Interviewer: What is the target, and where does the binder sit?

Designer: It is a DUF3421 domain-containing protein from Agaricomycetes fungi, possibly just one domain. The binder, a nanobody, sits across strands, loops and a short helical stretch. Every structure and outcome here is computed rather than measured.

Interviewer: I'm numbering each chain sequentially, with no antibody scheme.

The target: MEHIGAPGFPQMTPPMPQPHFDQQRAAAPTQQAPSSGFRIPLHSSSAFPQRDLAGPPPCHDLDGSPVYIGSAIFDKSVHPCKIGPHLHVPCSVAYGGSEVGHKGRYDLLPFVPDTMEFVRTSQGRIPAGRRPVEGGYEEDGTPLYHAVGSVNGLKVPGKTGTHLGGCNLSFGGGEHVVRDNYEILCWK

The starting nanobody: QVQLVESGGGLVQAGGSLRLSCAASGFTLSGSQVYWYRQAPGKEREWVAAINGGGTPRRYADSVKGRFTISRDNAKNTVYLQMNSLKPEDTAVYYCNVWKLIGPFRWDEYWGQGTQVTVSA

What happens with binder Leu101 to Trp and Pro104 to Val, in CDR3?

Designer: The variant ranks about level with the start, which remains the working design. Trp101 reaches target Gln32, where leucine had no steady partner. Val104 keeps the backbone hydrogen bond to target Tyr137 and also leans against it. The added contact brings no predicted gain.

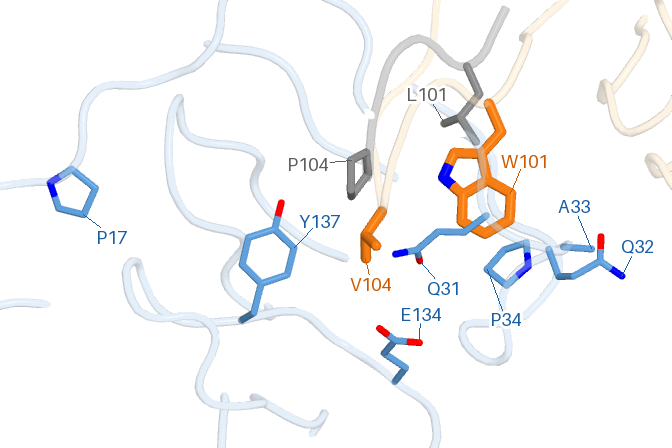
Leu101 to Trp and Pro104 to Val near target Gln32 and Tyr137, with old side chains gray, new ones orange and target residues blue. Only one of the repeated predictions is pictured each time, with dashes for its possible hydrogen bonds; the text counts only contacts that most of the models share.

Interviewer: And Phe105 to Ile, also in CDR3?

Designer: It is predicted to bind far worse. The binder's phenylalanine nestles among target Ser36, Arg39, Ser71, Val78, Gly135, Gly136 and Tyr137. Isoleucine only grazes target Ile73, Val78 and Asp107. A short, branched side chain probably cannot fill the space a flat ring does.

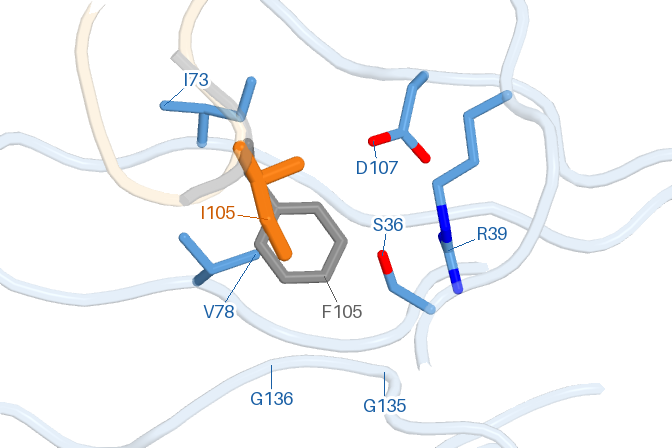
Phe105 to Ile, with target Ser36, Arg39, Val78, Gly135 and Gly136.

Interviewer: What about Trp99 to Phe, in the same loop?

Designer: That ranks better and becomes the working design. Tryptophan touched target Pro41 and Arg105, while phenylalanine keeps only Pro41. The pose shifts, and binder Trp107 gains contact with target Ile73. The smaller ring may let the loop settle more comfortably.

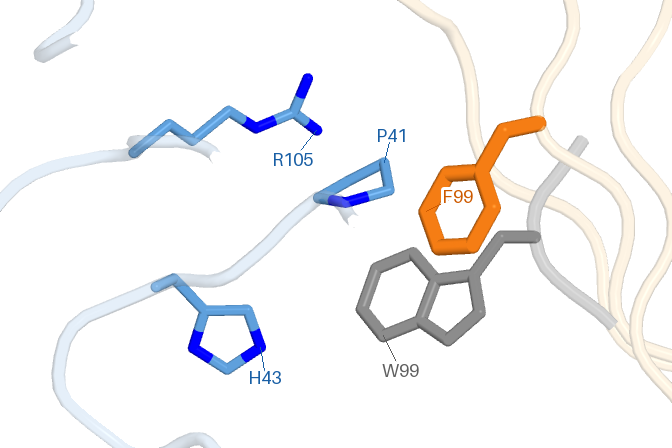
Trp99 to Phe beside target Pro41 and Arg105.

Interviewer: Arg106 to Thr with Trp107 to Asp, further along CDR3?

Designer: The variant comes out far behind in the prediction. Binder Arg106 hydrogen-bonded to target Tyr137 and the backbone of Phe74 and Asp75; threonine bonds instead to target Arg105 and Asp107. The new aspartate keeps a backbone bond to target Arg105 but loses tryptophan's packing there and against Pro41 and Ile73. Either loss could be responsible.

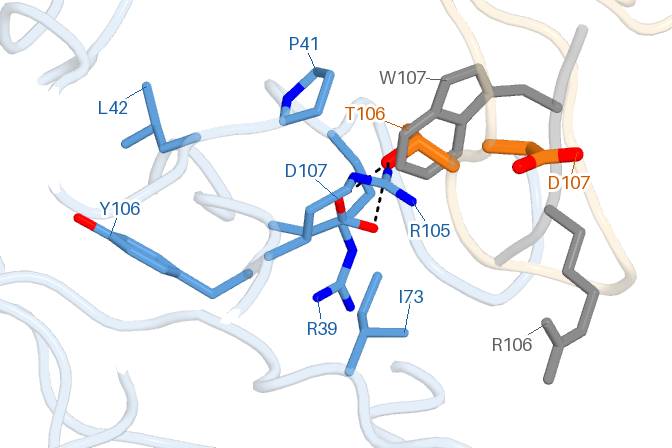
Arg106 to Thr and Trp107 to Asp, with target Pro41, Ile73, Arg105 and Asp107.

Interviewer: How do Phe105 to Trp and Tyr110 to Val fare in CDR3?

Designer: They underperform in silico. Trp105 occupies much the same pocket and adds a hydrogen bond to target Asp107, but loses target Arg39. Binder contacts with target Phe38 and Asp52 also slip. The larger ring may nudge the nanobody out of place, though position 110 could contribute despite having no steady contact in either form.

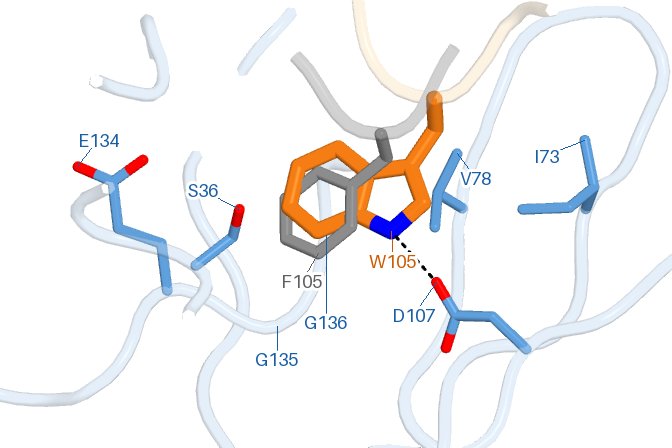
Phe105 to Trp among target Ser36, Val78, Asp107 and Gly135.

Interviewer: Suppose Asn52 goes to Pro in CDR2, and Phe99 to Leu?

Designer: The ranking is essentially unchanged, so the working design stays. Binder Pro52 lies against target Phe38 as asparagine did, and Leu99 still meets target Pro41. That contact apparently does not require an aromatic ring.

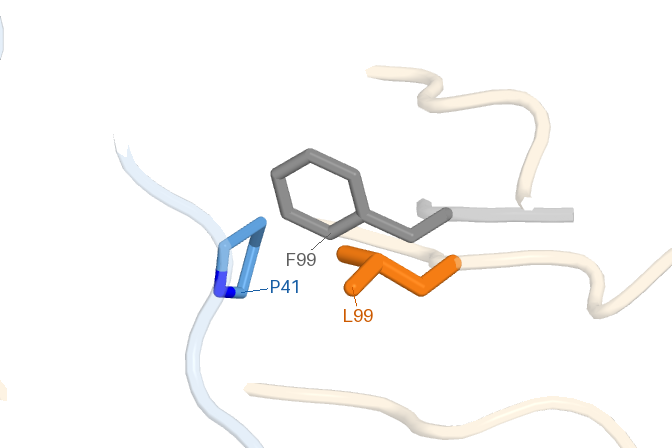
Phe99 to Leu next to target Pro41.

Interviewer: Lys100 to Thr and Arg106 to Thr, both in CDR3?

Designer: Together they are predicted to weaken binding. Binder position 100 has no steady contact before or after. Thr106 gives up arginine's bonds to target Phe74, Asp75 and Tyr137, and binder Tyr35 loses target Phe38 and Arg39. Threonine is probably too short to replace arginine, although the mutations are not separated.

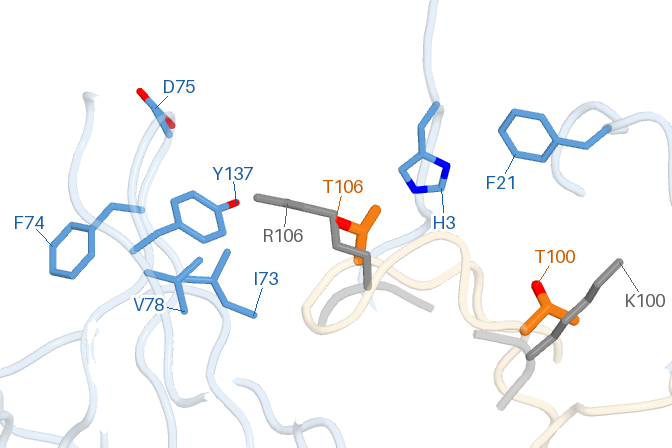
Lys100 to Thr and Arg106 to Thr, with target Phe74, Asp75 and Tyr137.

Interviewer: What of Leu101 to Asp with Trp107 to Tyr?

Designer: The variant ranks about the same and is not kept. Binder position 101 stays clear of the target. Tyr107 retains target Pro41 but lets go of Ile73 and Arg105, and some contacts with target Phe38 and Asp52 disappear. An aromatic ring against Pro41 may be enough here.

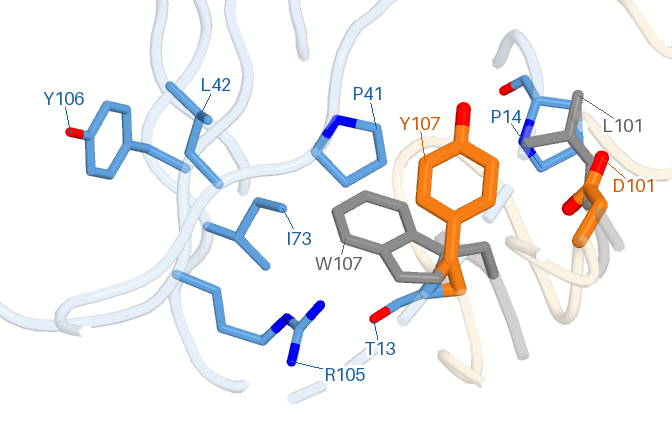
Leu101 to Asp and Trp107 to Tyr, with target Pro41, Ile73 and Arg105.

Interviewer: And Phe105 to Gln with Arg106 to Phe?

Designer: Predicted binding is much weaker. Gln105 hydrogen-bonds to the backbone of target Gly135 but covers less of the pocket. Phe106 merely brushes target Arg105 and Tyr137, and its ring cannot make arginine's hydrogen bonds. Both changes plausibly hurt.

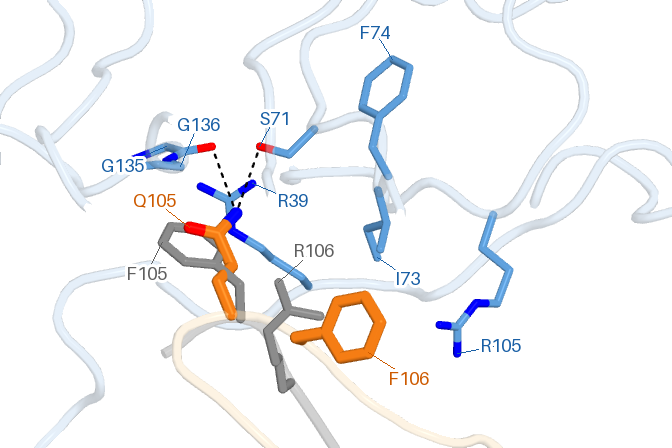
Phe105 to Gln and Arg106 to Phe near target Arg39, Phe74, Arg105 and Gly135.

Interviewer: Gly31 to Ser in CDR1, together with Phe99 to Tyr?

Designer: They come out even in the prediction and are not carried forward. Binder position 31 finds no steady partner either way, and Tyr99 rests on target Pro41 as phenylalanine does. The added hydroxyls seem to make little difference.

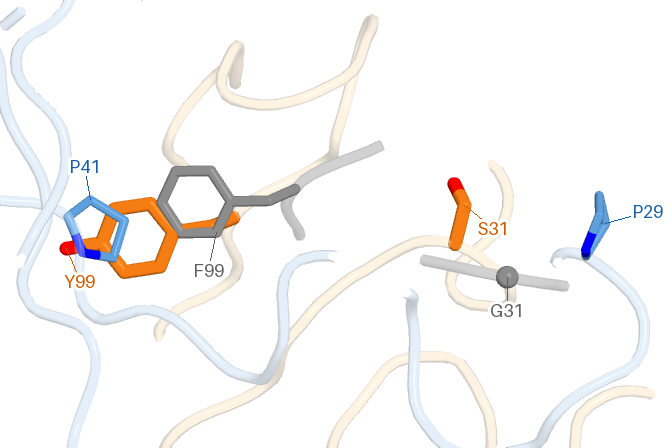
Gly31 to Ser and Phe99 to Tyr, with target Pro29 and Pro41.

Interviewer: What follows from Gln33 to Arg in CDR1, with Tyr110 to Asn?

Designer: The variant ranks far worse, and the prediction cannot place it reliably. Binder Gln33 lay against target Phe38 and hydrogen-bonded to the backbone of Arg39, whereas Tyr110 had no steady contact. I suspect the long, charged arginine fits poorly, but there are no trustworthy new contacts to check.

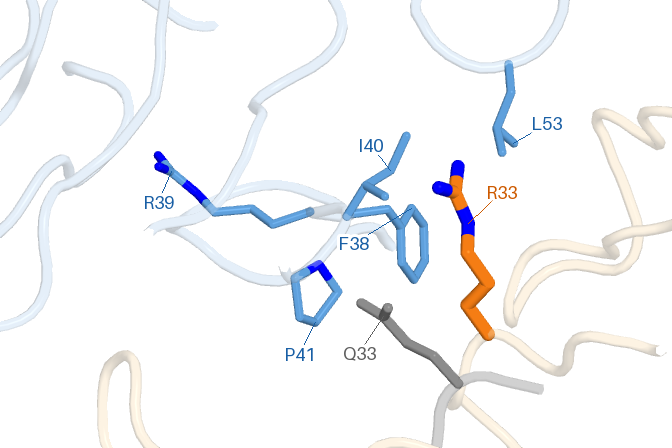
Gln33 to Arg near target Phe38 and Arg39.

Interviewer: Gly54 to Asp alone, in CDR2?

Designer: It makes no appreciable difference in silico, so glycine stays. Neither residue holds a steady contact with the target, which probably explains why the added charge is tolerated.

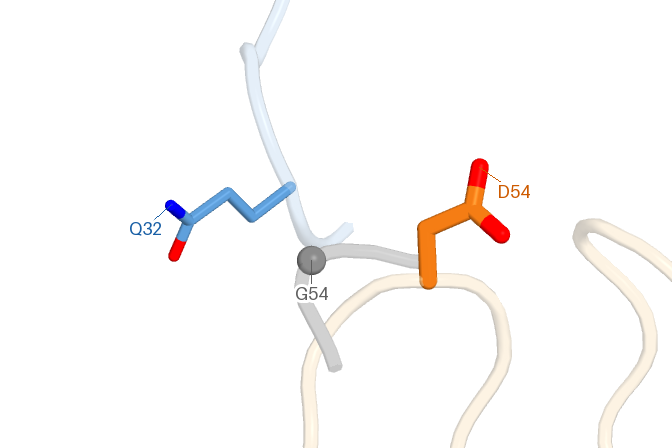
Gly54 to Asp, with target Gln32.

Interviewer: How about Phe105 to Arg and Asp108 to Gly, in CDR3?

Designer: That falls far behind in the prediction. The new arginine only skims target Val78, Glu134, Gly136 and Tyr137, and binder Trp107 loses target Ile73 and its backbone bond to target Arg105. A flexible, charged chain seems a poor substitute for the ring. Position 108 has no steady contact either way, though glycine could loosen the loop.

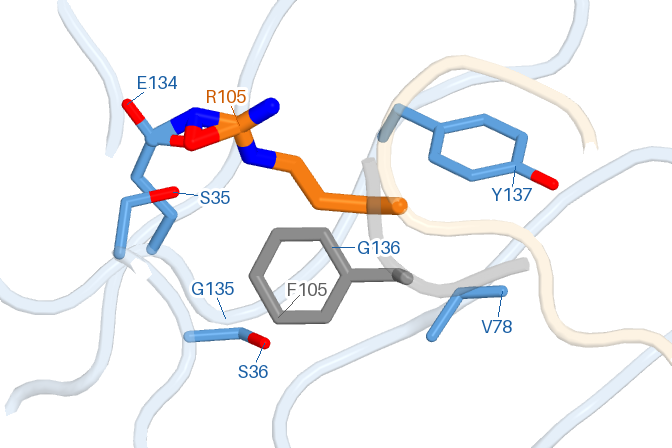
Phe105 to Arg near target Val78, Glu134, Gly136 and Tyr137.

Interviewer: Ser30 to Ile in CDR1, with Asn52 to Gly in CDR2?

Designer: This variant is predicted to bind better, and both mutations enter the working design. Binder position 30 has no steady partner before or after, and Gly52 hardly reaches target Phe38, which asparagine rested against. The pose shifts, but the contacts don't explain the gain.

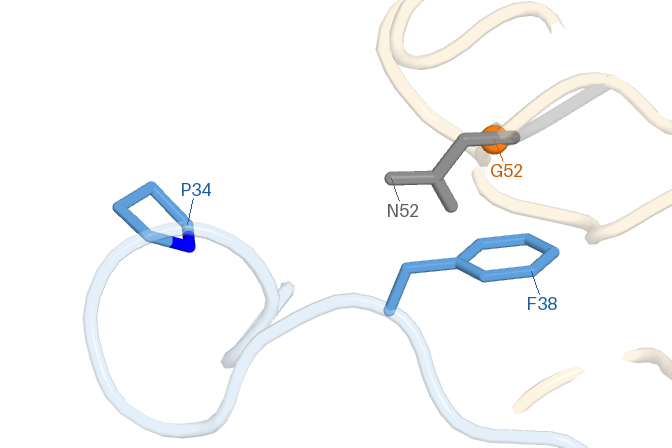
Asn52 to Gly, with target Pro34 and Phe38.

Interviewer: Gln33 to Ile, with Ile102 to Ala in CDR3?

Designer: It underperforms badly in silico. Ile33 still touches target Phe38, but its side chain cannot hydrogen-bond to the backbone of Arg39. Ala102 loses only a glancing contact with target Arg25, so the missing hydrogen bond is the likelier cause.

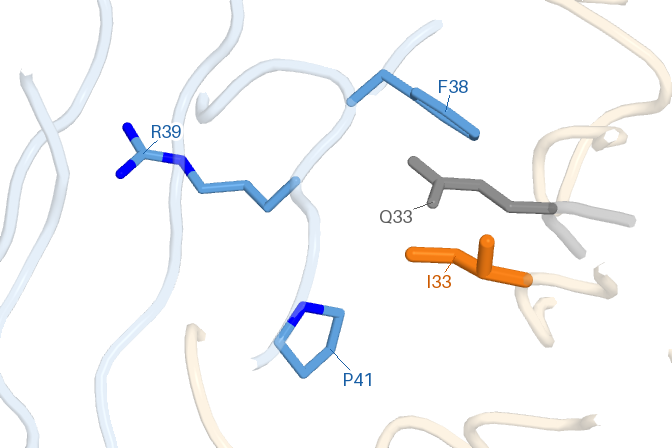
Gln33 to Ile beside target Phe38, Arg39 and Pro41.

Interviewer: And Gln33 to Glu with Leu101 to Gln?

Designer: The pair ranks far worse, with no dependable pose. Binder Leu101 had only grazed target Pro29. Glutamate is nearly glutamine's shape, but it is charged and lacks the amide hydrogen-bond donor. That suggests the target's Arg39 backbone needs a well-placed neutral donor, although no variant changes Gln33 alone.

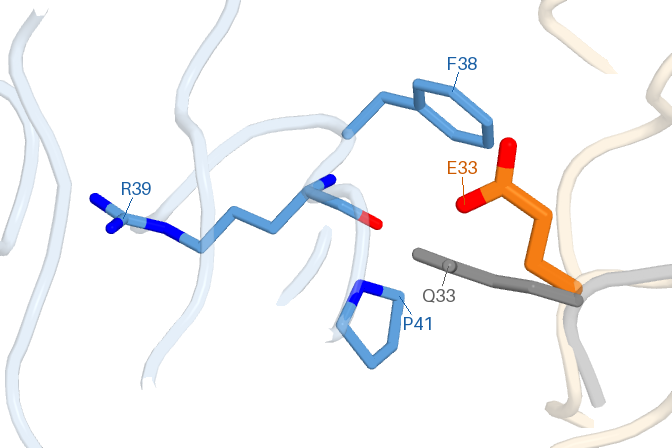
Gln33 to Glu laid onto the earlier design's pose, with target Phe38, Arg39 and Pro41.

Interviewer: What do Gly53 to Ile and Gly54 to Asp do in CDR2?

Designer: They come out ahead in the prediction and join the working design. Both glycines had only faint contact with target Gln31. Now Ile53 packs against target Gln31 and Pro34, and Asp54 against Ala33. Binder Leu101 also gains target Pro34, while Trp107 loses its backbone bond to target Arg105. Asp54 alone was neutral in an earlier design, so isoleucine's nonpolar bulk may matter more, but the pair shares the credit.

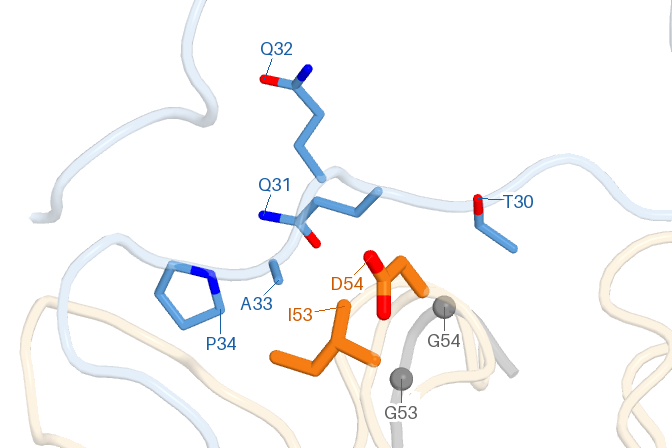
Gly53 to Ile and Gly54 to Asp along target Gln31, Ala33 and Pro34.

Interviewer: Which design is best overall?

Designer: That one, combining Ser30 to Ile, Asn52 to Gly, Gly53 to Ile, Gly54 to Asp and Trp99 to Phe. It ranks far better than the start, and its interface is confidently predicted.

Its sequence: QVQLVESGGGLVQAGGSLRLSCAASGFTLIGSQVYWYRQAPGKEREWVAAIGIDGTPRRYADSVKGRFTISRDNAKNTVYLQMNSLKPEDTAVYYCNVFKLIGPFRWDEYWGQGTQVTVSA

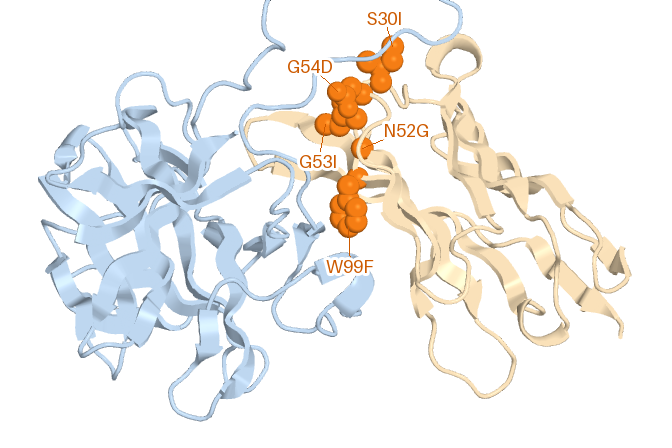
The final complex, with the target pale blue, the binder pale orange and side chains that differ from the start as orange spheres.

Interviewer: So what does this target want from a binder?

Designer: The predictions favor phenylalanine at binder position 105, filling the pocket around target Val78, Gly135 and Tyr137. They also favor Gln33 against target Phe38 and the Arg39 backbone, and Arg106 bonding to target Tyr137 and the Phe74 backbone, though both were only replaced alongside other mutations.

Target Pro41 suits a medium-sized, largely nonpolar side chain at binder 99 and an aromatic at 107. Binder Ile53 and Asp54 extend the interface along the target loop from Gln31 to Pro34. Binder Tyr35, Trp47, Arg59 and Asp62, never varied, cover target Phe38, Gln50, Asp52 and Leu53 between them.

Avoid branched, polar, charged or oversized replacements at binder 105, charged or purely nonpolar ones at 33, and losing arginine's reach at 106. In these predictions, a new hydrogen bond does not make up for disturbing those anchors.